Scientist: The target is bacterial 2-hydroxymuconate tautomerase: MPVIICECKVGIEASVKAELASEFTKAIREIILSPLDLISVVFHESTSENTYRSGEPTSETLLFCHIRDGRSDGAILSLAKKVSLIWSTSTGQPEDEVEVLVTQYPAKFVVRDGERLPEAPRV

The starting nanobody, numbered sequentially rather than by an antibody scheme, is: EVQLVESGGGLVQPGGSLRLSCAASGFTFSPAVMSWVRQAPGKGLEWIGEIDTKGATLYNPSLKSLVTISRDNSKNTLYLQMNSLRAEDTATYYCTALVPSDSESYSAKEYWGQGTTVTVSS

All structures and binding effects here are computed, not measured.

After V33L+S107L, how well is this binder expected to bind?

Colleague: Probably far less well than before. The binder's Val33, in CDR1, rests against target Leu33, while Ser107, in CDR3, only grazes target Glu30. The mutant has no reliable predicted pose, so neither change can be singled out. The start remains the baseline.

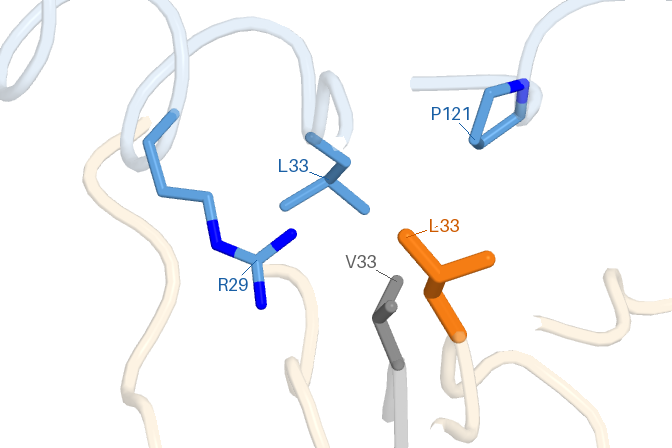
V33L beside target Arg29, Leu33 and Pro121, with the old side chain gray, the new one orange and target residues blue. Throughout, dashed lines are the polar contacts of just the one model drawn; the text counts only contacts that most of the models share.

Scientist: Would you expect L98D+Y106A to destabilise the complex?

Colleague: Yes, it is likely greatly destabilised. In CDR3, Leu98 lies against target Arg29 and Leu33, and Tyr106 covers Gly74, Ala75 and Ser78 on a target helix. No convincing pose emerges, plausibly because the changes put a charge on one packing surface and strip the ring from another.

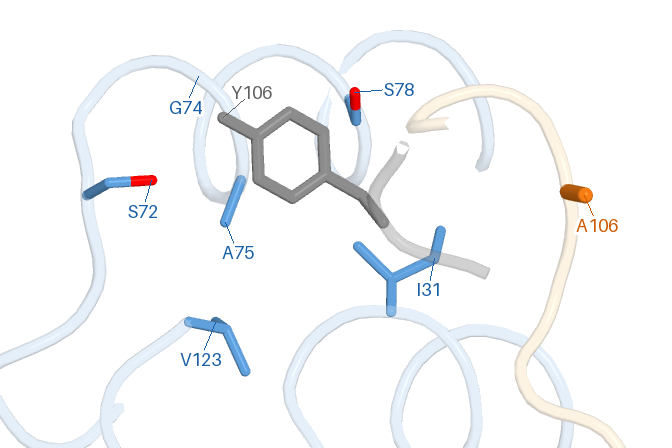
Y106A laid onto the baseline pose, near target Gly74, Ala75 and Ser78.

Scientist: Would A56G+S107H hurt the binder's predicted grip?

Colleague: Yes, it is expected to weaken sharply. Ala56, in CDR2, touches target Pro118, and glycine removes its methyl group. Histidine adds bulk where the binder's Ser107 skims target Glu30. Either could matter, but the mutant's placement is too uncertain to tell.

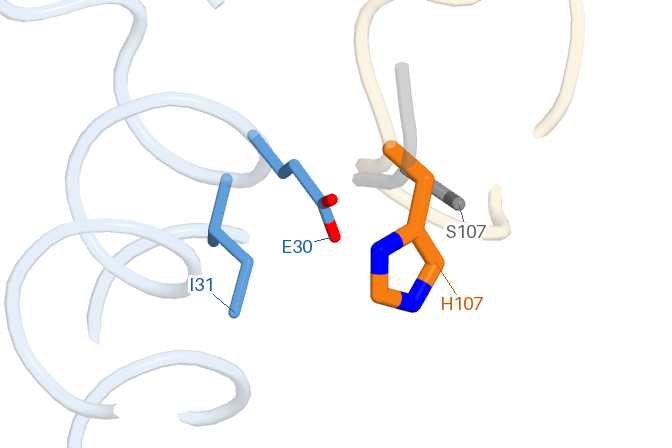
S107H beside target Glu30 and Ile31.

Scientist: Before I put L58M on the order sheet, is it predicted to hurt binding?

Colleague: No, the prediction is essentially neutral. Leu58, in CDR2, sits against target Pro35 and Leu38, and methionine does the same, suggesting that either hydrophobic chain suits this patch. The binder's Tyr106 also picks up target Val123, with no clear benefit. The baseline keeps leucine.

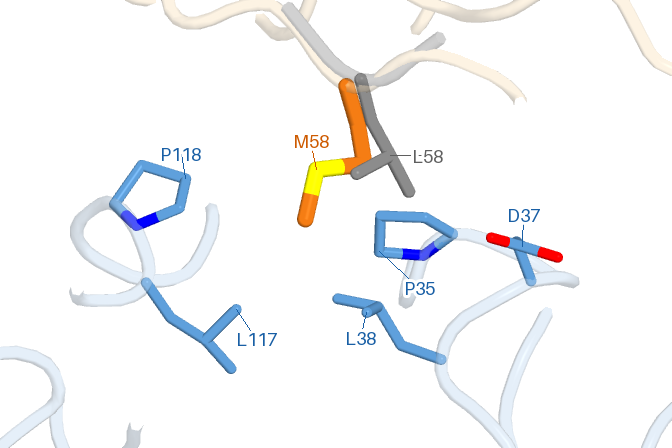
L58M with target Pro35, Asp37, Leu38 and Pro118.

Scientist: After E50M+L98E, how well should it bind?

Colleague: Probably much less well. Glu50, in CDR2, forms a salt bridge with target Arg29 and touches target Pro35. Methionine cannot make that bridge, and glutamate brings charge to where the binder's Leu98 meets target Arg29 and Leu33. Both may contribute, though there is no dependable pose to inspect.

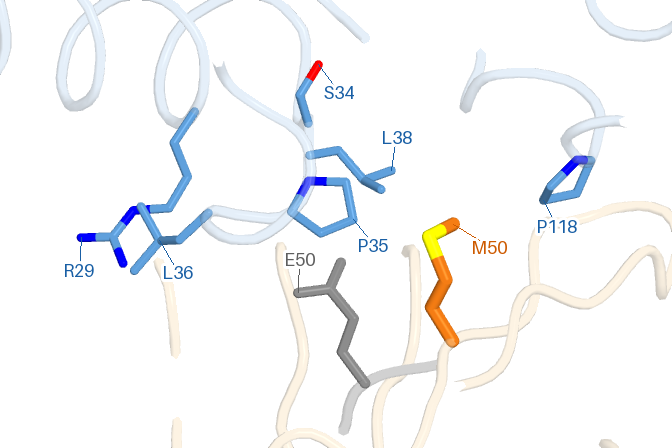
E50M near target Arg29, Ser34 and Pro35.

Scientist: Would you expect E50I+S107G to make the complex less stable?

Colleague: Yes, likely far less stable, with no settled binding arrangement. Isoleucine also gives up the binder's charge pairing with target Arg29, while glycine may loosen CDR3. Both mutants lacking Glu50 fare badly, which suggests the bridge matters, although each carries a second change.

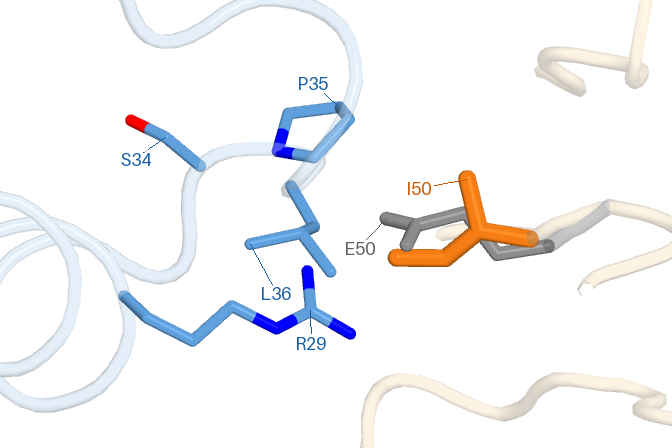
E50I laid onto the baseline pose, near target Arg29, Ser34, Pro35 and Leu36.

Scientist: Would K54E+Y106F+A108N loosen the modelled grip?

Colleague: Yes, predicted binding falls steeply. Lys54, in CDR2, sits near the similarly charged target Arg122, so glutamate looks reasonable in isolation. But the binder also loses the Tyr106 hydroxyl and enlarges Ala108, a CDR3 residue that nestles against target Glu30 with a backbone-to-backbone hydrogen bond. Without a trustworthy pose, the cause stays open.

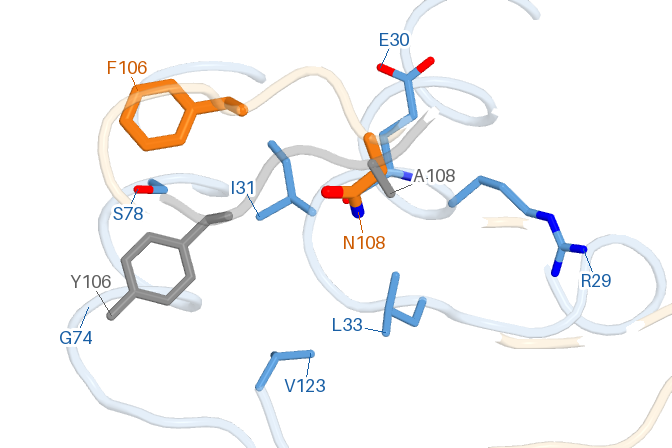
Y106F+A108N laid onto the baseline pose, with target Glu30, Leu33, Gly74 and Ser78.

Scientist: Before I order L58W+Y106D, is binding expected to suffer?

Colleague: Yes, severely, according to the prediction. Tryptophan might crowd target Pro35 and Leu38, where the binder's Leu58 fits. Aspartate replaces a broad ring with a short, negative side chain beside target Gly74, Ala75 and Ser78. Either could be costly, but the mutant cannot be placed reliably.

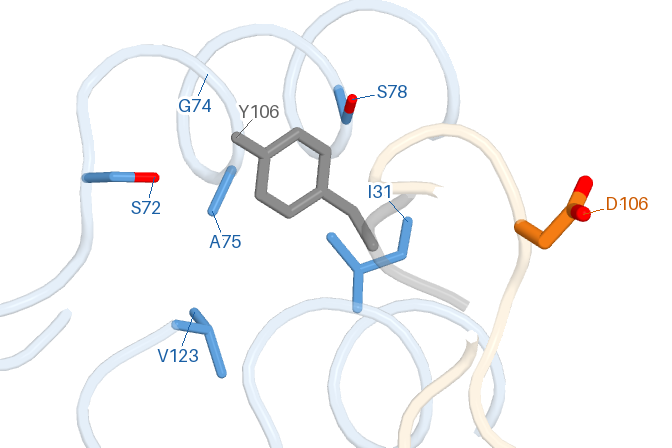
Y106D laid onto the baseline pose, near target Gly74, Ala75 and Ser78.

Scientist: After K54V+S107I, how does predicted binding compare?

Colleague: It is probably better than before. Valine removes the positive charge near target Arg122 and lightly brushes target Glu119 and Ala120. Isoleucine settles against target Glu30, which serine hardly reaches. Hydrogen bonds also appear from binder Thr53 to the target's Arg122 backbone, and from the binder's Ser105 backbone to target Ser78. Less repulsion and fuller packing may both help. This becomes the baseline.

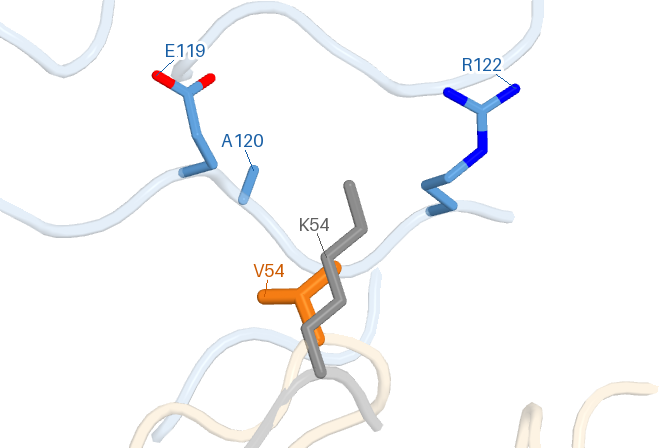
K54V beside target Glu119, Ala120 and Arg122.

Scientist: Would you expect L58Y+S105Y+I107D to destabilise that complex?

Colleague: No, it is likely stabilised. In this baseline, binder Leu58 touches target Pro35 and Asp37. Tyrosine instead spans the target's Pro35, Leu38 and Pro118 and hydrogen-bonds to its Arg68. In CDR3, Tyr105 keeps the backbone bond to target Ser78, while Asp107 largely withdraws from target Glu30. The wider reach of Tyr58 may outweigh that loss, but its effect isn't isolated. All three changes enter the baseline.

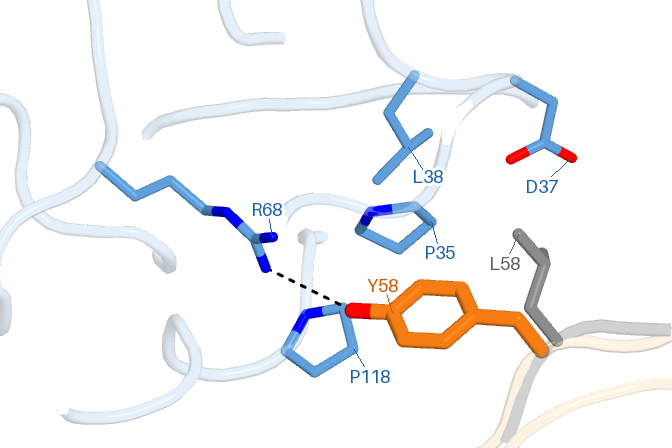
L58Y among target Pro35, Leu38, Arg68 and Pro118.

Scientist: Would V33W+Y105S hurt the expected grip on the target?

Colleague: Yes, it is predicted to weaken greatly, leaving no credible pose. Tryptophan is much larger than the binder's Val33 and may not fit against target Leu33. Serine at binder position 105 makes the same backbone bond to target Ser78 in an earlier baseline, so I suspect the tryptophan more.

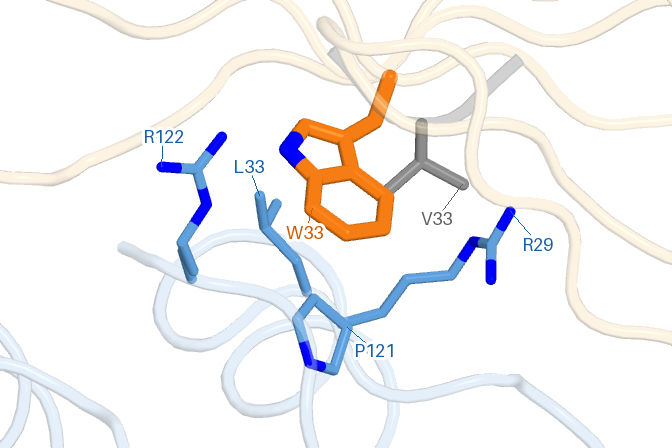
V33W near target Arg29, Leu33, Pro121 and Arg122.

Scientist: Before P31S+D107I goes on the order sheet, does it hurt predicted binding?

Colleague: No, it is expected to help. Position 31, in CDR1, makes only glancing contact with target Leu33 as either proline or serine. Ile107 regains the packing against target Glu30 and removes a negative charge near that acidic residue. That seems the simpler explanation, though losing proline could also affect the loop. Both changes join the baseline.

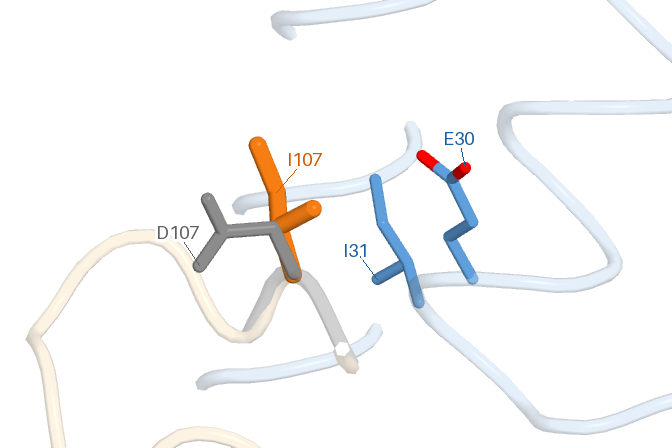
D107I beside target Glu30 and Ile31.

Scientist: After Y106R, how well is it expected to bind?

Colleague: Probably better than before. Arginine keeps tyrosine's contacts with target Gly74 and Ser78 but gives up Ala75. Meanwhile, binder Tyr105 trades its backbone bond to target Ser78 for packing against target Lys81 and Lys82, and Pro100, also in CDR3, meets target Val123. The benefit may come from the loop resettling, since lysine's long hydrocarbon stem can support an aromatic ring. Arg106 is carried forward.

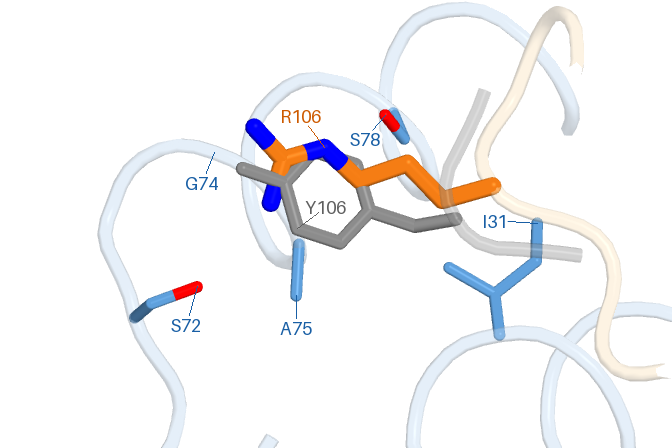
Y106R with target Ser72, Gly74, Ala75 and Ser78.

Scientist: Would you expect V33L+V54A+R106Y to destabilise the complex?

Colleague: Yes, a large loss of stability is likely, and the pose is unresolved. The binder's Val54 now lies against target Glu119 and Arg122, where alanine offers less surface. Restoring Tyr106 undoes a favorable change beside target Gly74 and Ser78. Leucine again enlarges the binder's Val33 opposite target Leu33, which fits a size limit there without proving one.

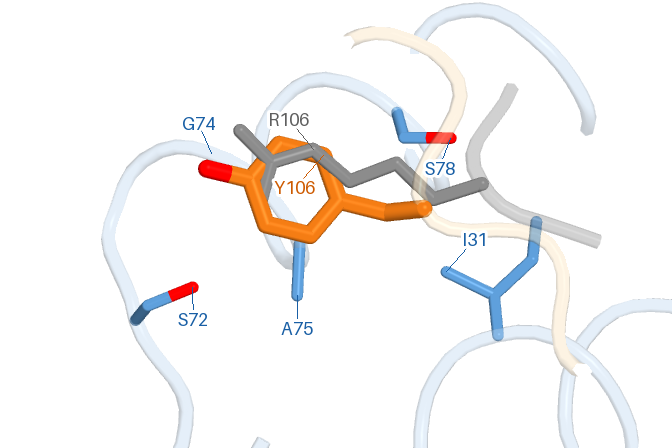
R106Y with target Ser72, Gly74, Ala75 and Ser78.

Scientist: Would L98W+Y105L weaken the predicted grip?

Colleague: Yes, modelled binding is far weaker. At binder position 98, tryptophan keeps target Arg29 but exchanges hydrophobic Leu33 for Glu30. The binder's Tyr105 lies along target Lys81, Lys82 and Leu85, whereas leucine merely brushes target Ser78. Binder Pro100 and Ile107 also lose target Val123 and Ile31, respectively. Binder Tyr58 regains a hydrogen bond to target Arg68 that the baseline lacks, but apparently that cannot offset so much lost packing.

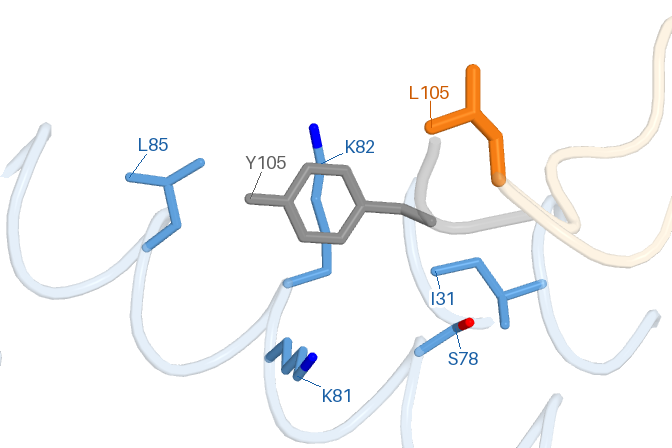
Y105L near target Ser78, Lys81, Lys82 and Leu85.

Scientist: Before I order L98Q+R106M+A108Y, should I expect it to harm binding?

Colleague: Yes, predicted binding suffers badly. Glutamine makes the binder more polar against target Arg29 and Leu33, methionine removes its charge beside target Gly74 and Ser78, and tyrosine may crowd its close approach to target Glu30. No reliable pose is available to separate these possibilities.

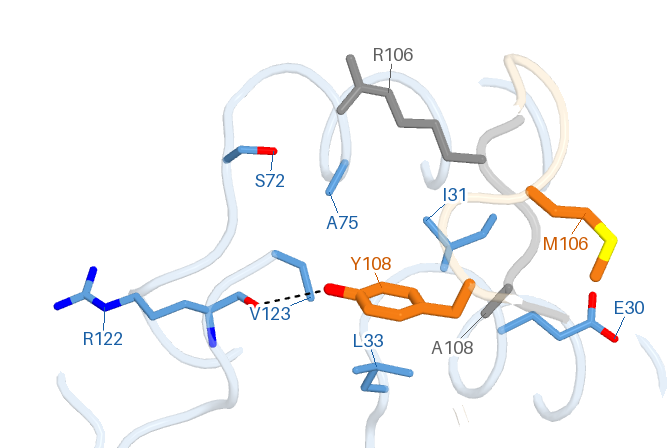
R106M+A108Y near target Glu30, Ile31, Ser72 and Ala75.

Scientist: After A108P alone, how well should it bind?

Colleague: Probably far less well, with no well-defined pose. The binder's Ala108 rests on target Glu30, and their backbones share a hydrogen bond. Proline has no amide hydrogen to donate and restricts backbone shape, so it plausibly breaks that pairing or distorts CDR3. Here the loss traces to a single change.

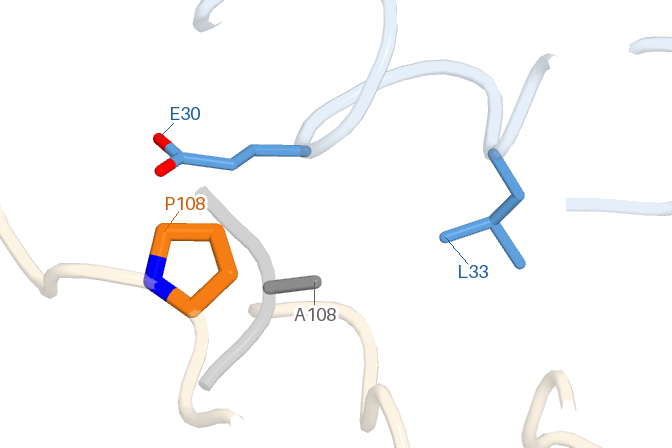
A108P beside target Glu30 and Leu33.

Scientist: Would you expect Y58F+L98E to leave the complex less stable?

Colleague: Yes, likely much less stable, and its geometry is uncertain. Phenylalanine retains the ring that binder Tyr58 lays against target Pro35, Leu38 and Pro118. Glutamate in place of the binder's Leu98 is the stronger suspect, because it puts charge beside target Leu33, even with target Arg29 nearby. The missing hydroxyl could still contribute.

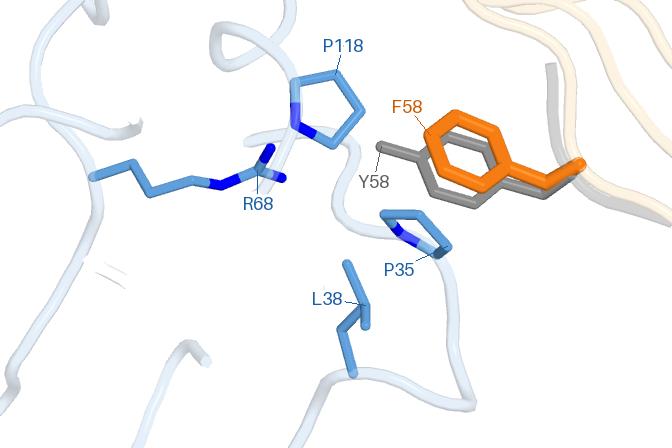
Y58F laid onto the baseline pose, with target Pro35, Leu38, Arg68 and Pro118.

Scientist: Which design comes out best overall?

Colleague: The baseline reached with Y106R, which is predicted to bind far better than the start, with a confidently modelled interface. It carries P31S+K54V+L58Y+S105Y+Y106R+S107I.

Its sequence is: EVQLVESGGGLVQPGGSLRLSCAASGFTFSSAVMSWVRQAPGKGLEWIGEIDTVGATYYNPSLKSLVTISRDNSKNTLYLQMNSLRAEDTATYYCTALVPSDSEYRIAKEYWGQGTTVTVSS

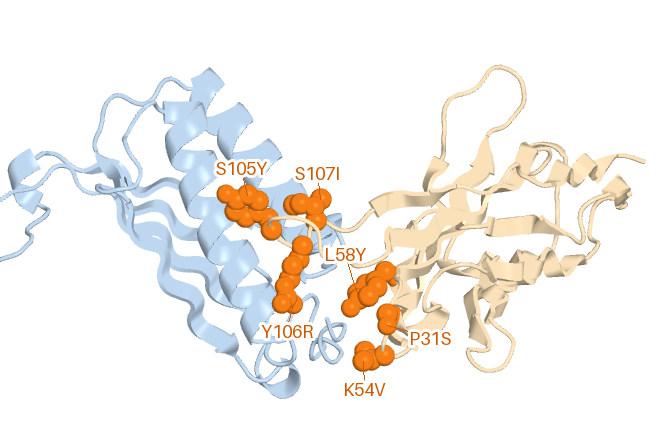
The whole final complex, with the target pale blue, the binder pale orange and side chains that differ from the start as orange spheres.

Scientist: So what does this target want from a binder?

Colleague: Around target Arg29 to Leu33, the predictions favor a binder with compact Val33, acidic Glu50 for the salt bridge, hydrophobic Leu98 and Ile107, and small Ala108 with its backbone free to hydrogen-bond.

Elsewhere in CDR2, they favor uncharged Val54 near target Arg122 and aromatic Tyr58 across target Pro35, Leu38 and Pro118. Along the target helix from Gly74 to Leu85, they favor the binder's Tyr105 ring beside a long Arg106.

They argue against proline at binder position 108. More tentatively, because those changes come in combinations, they discourage enlarging Val33 or Ala108, removing the Glu50 charge, making Leu98 polar or bulky, and putting a short side chain at position 106.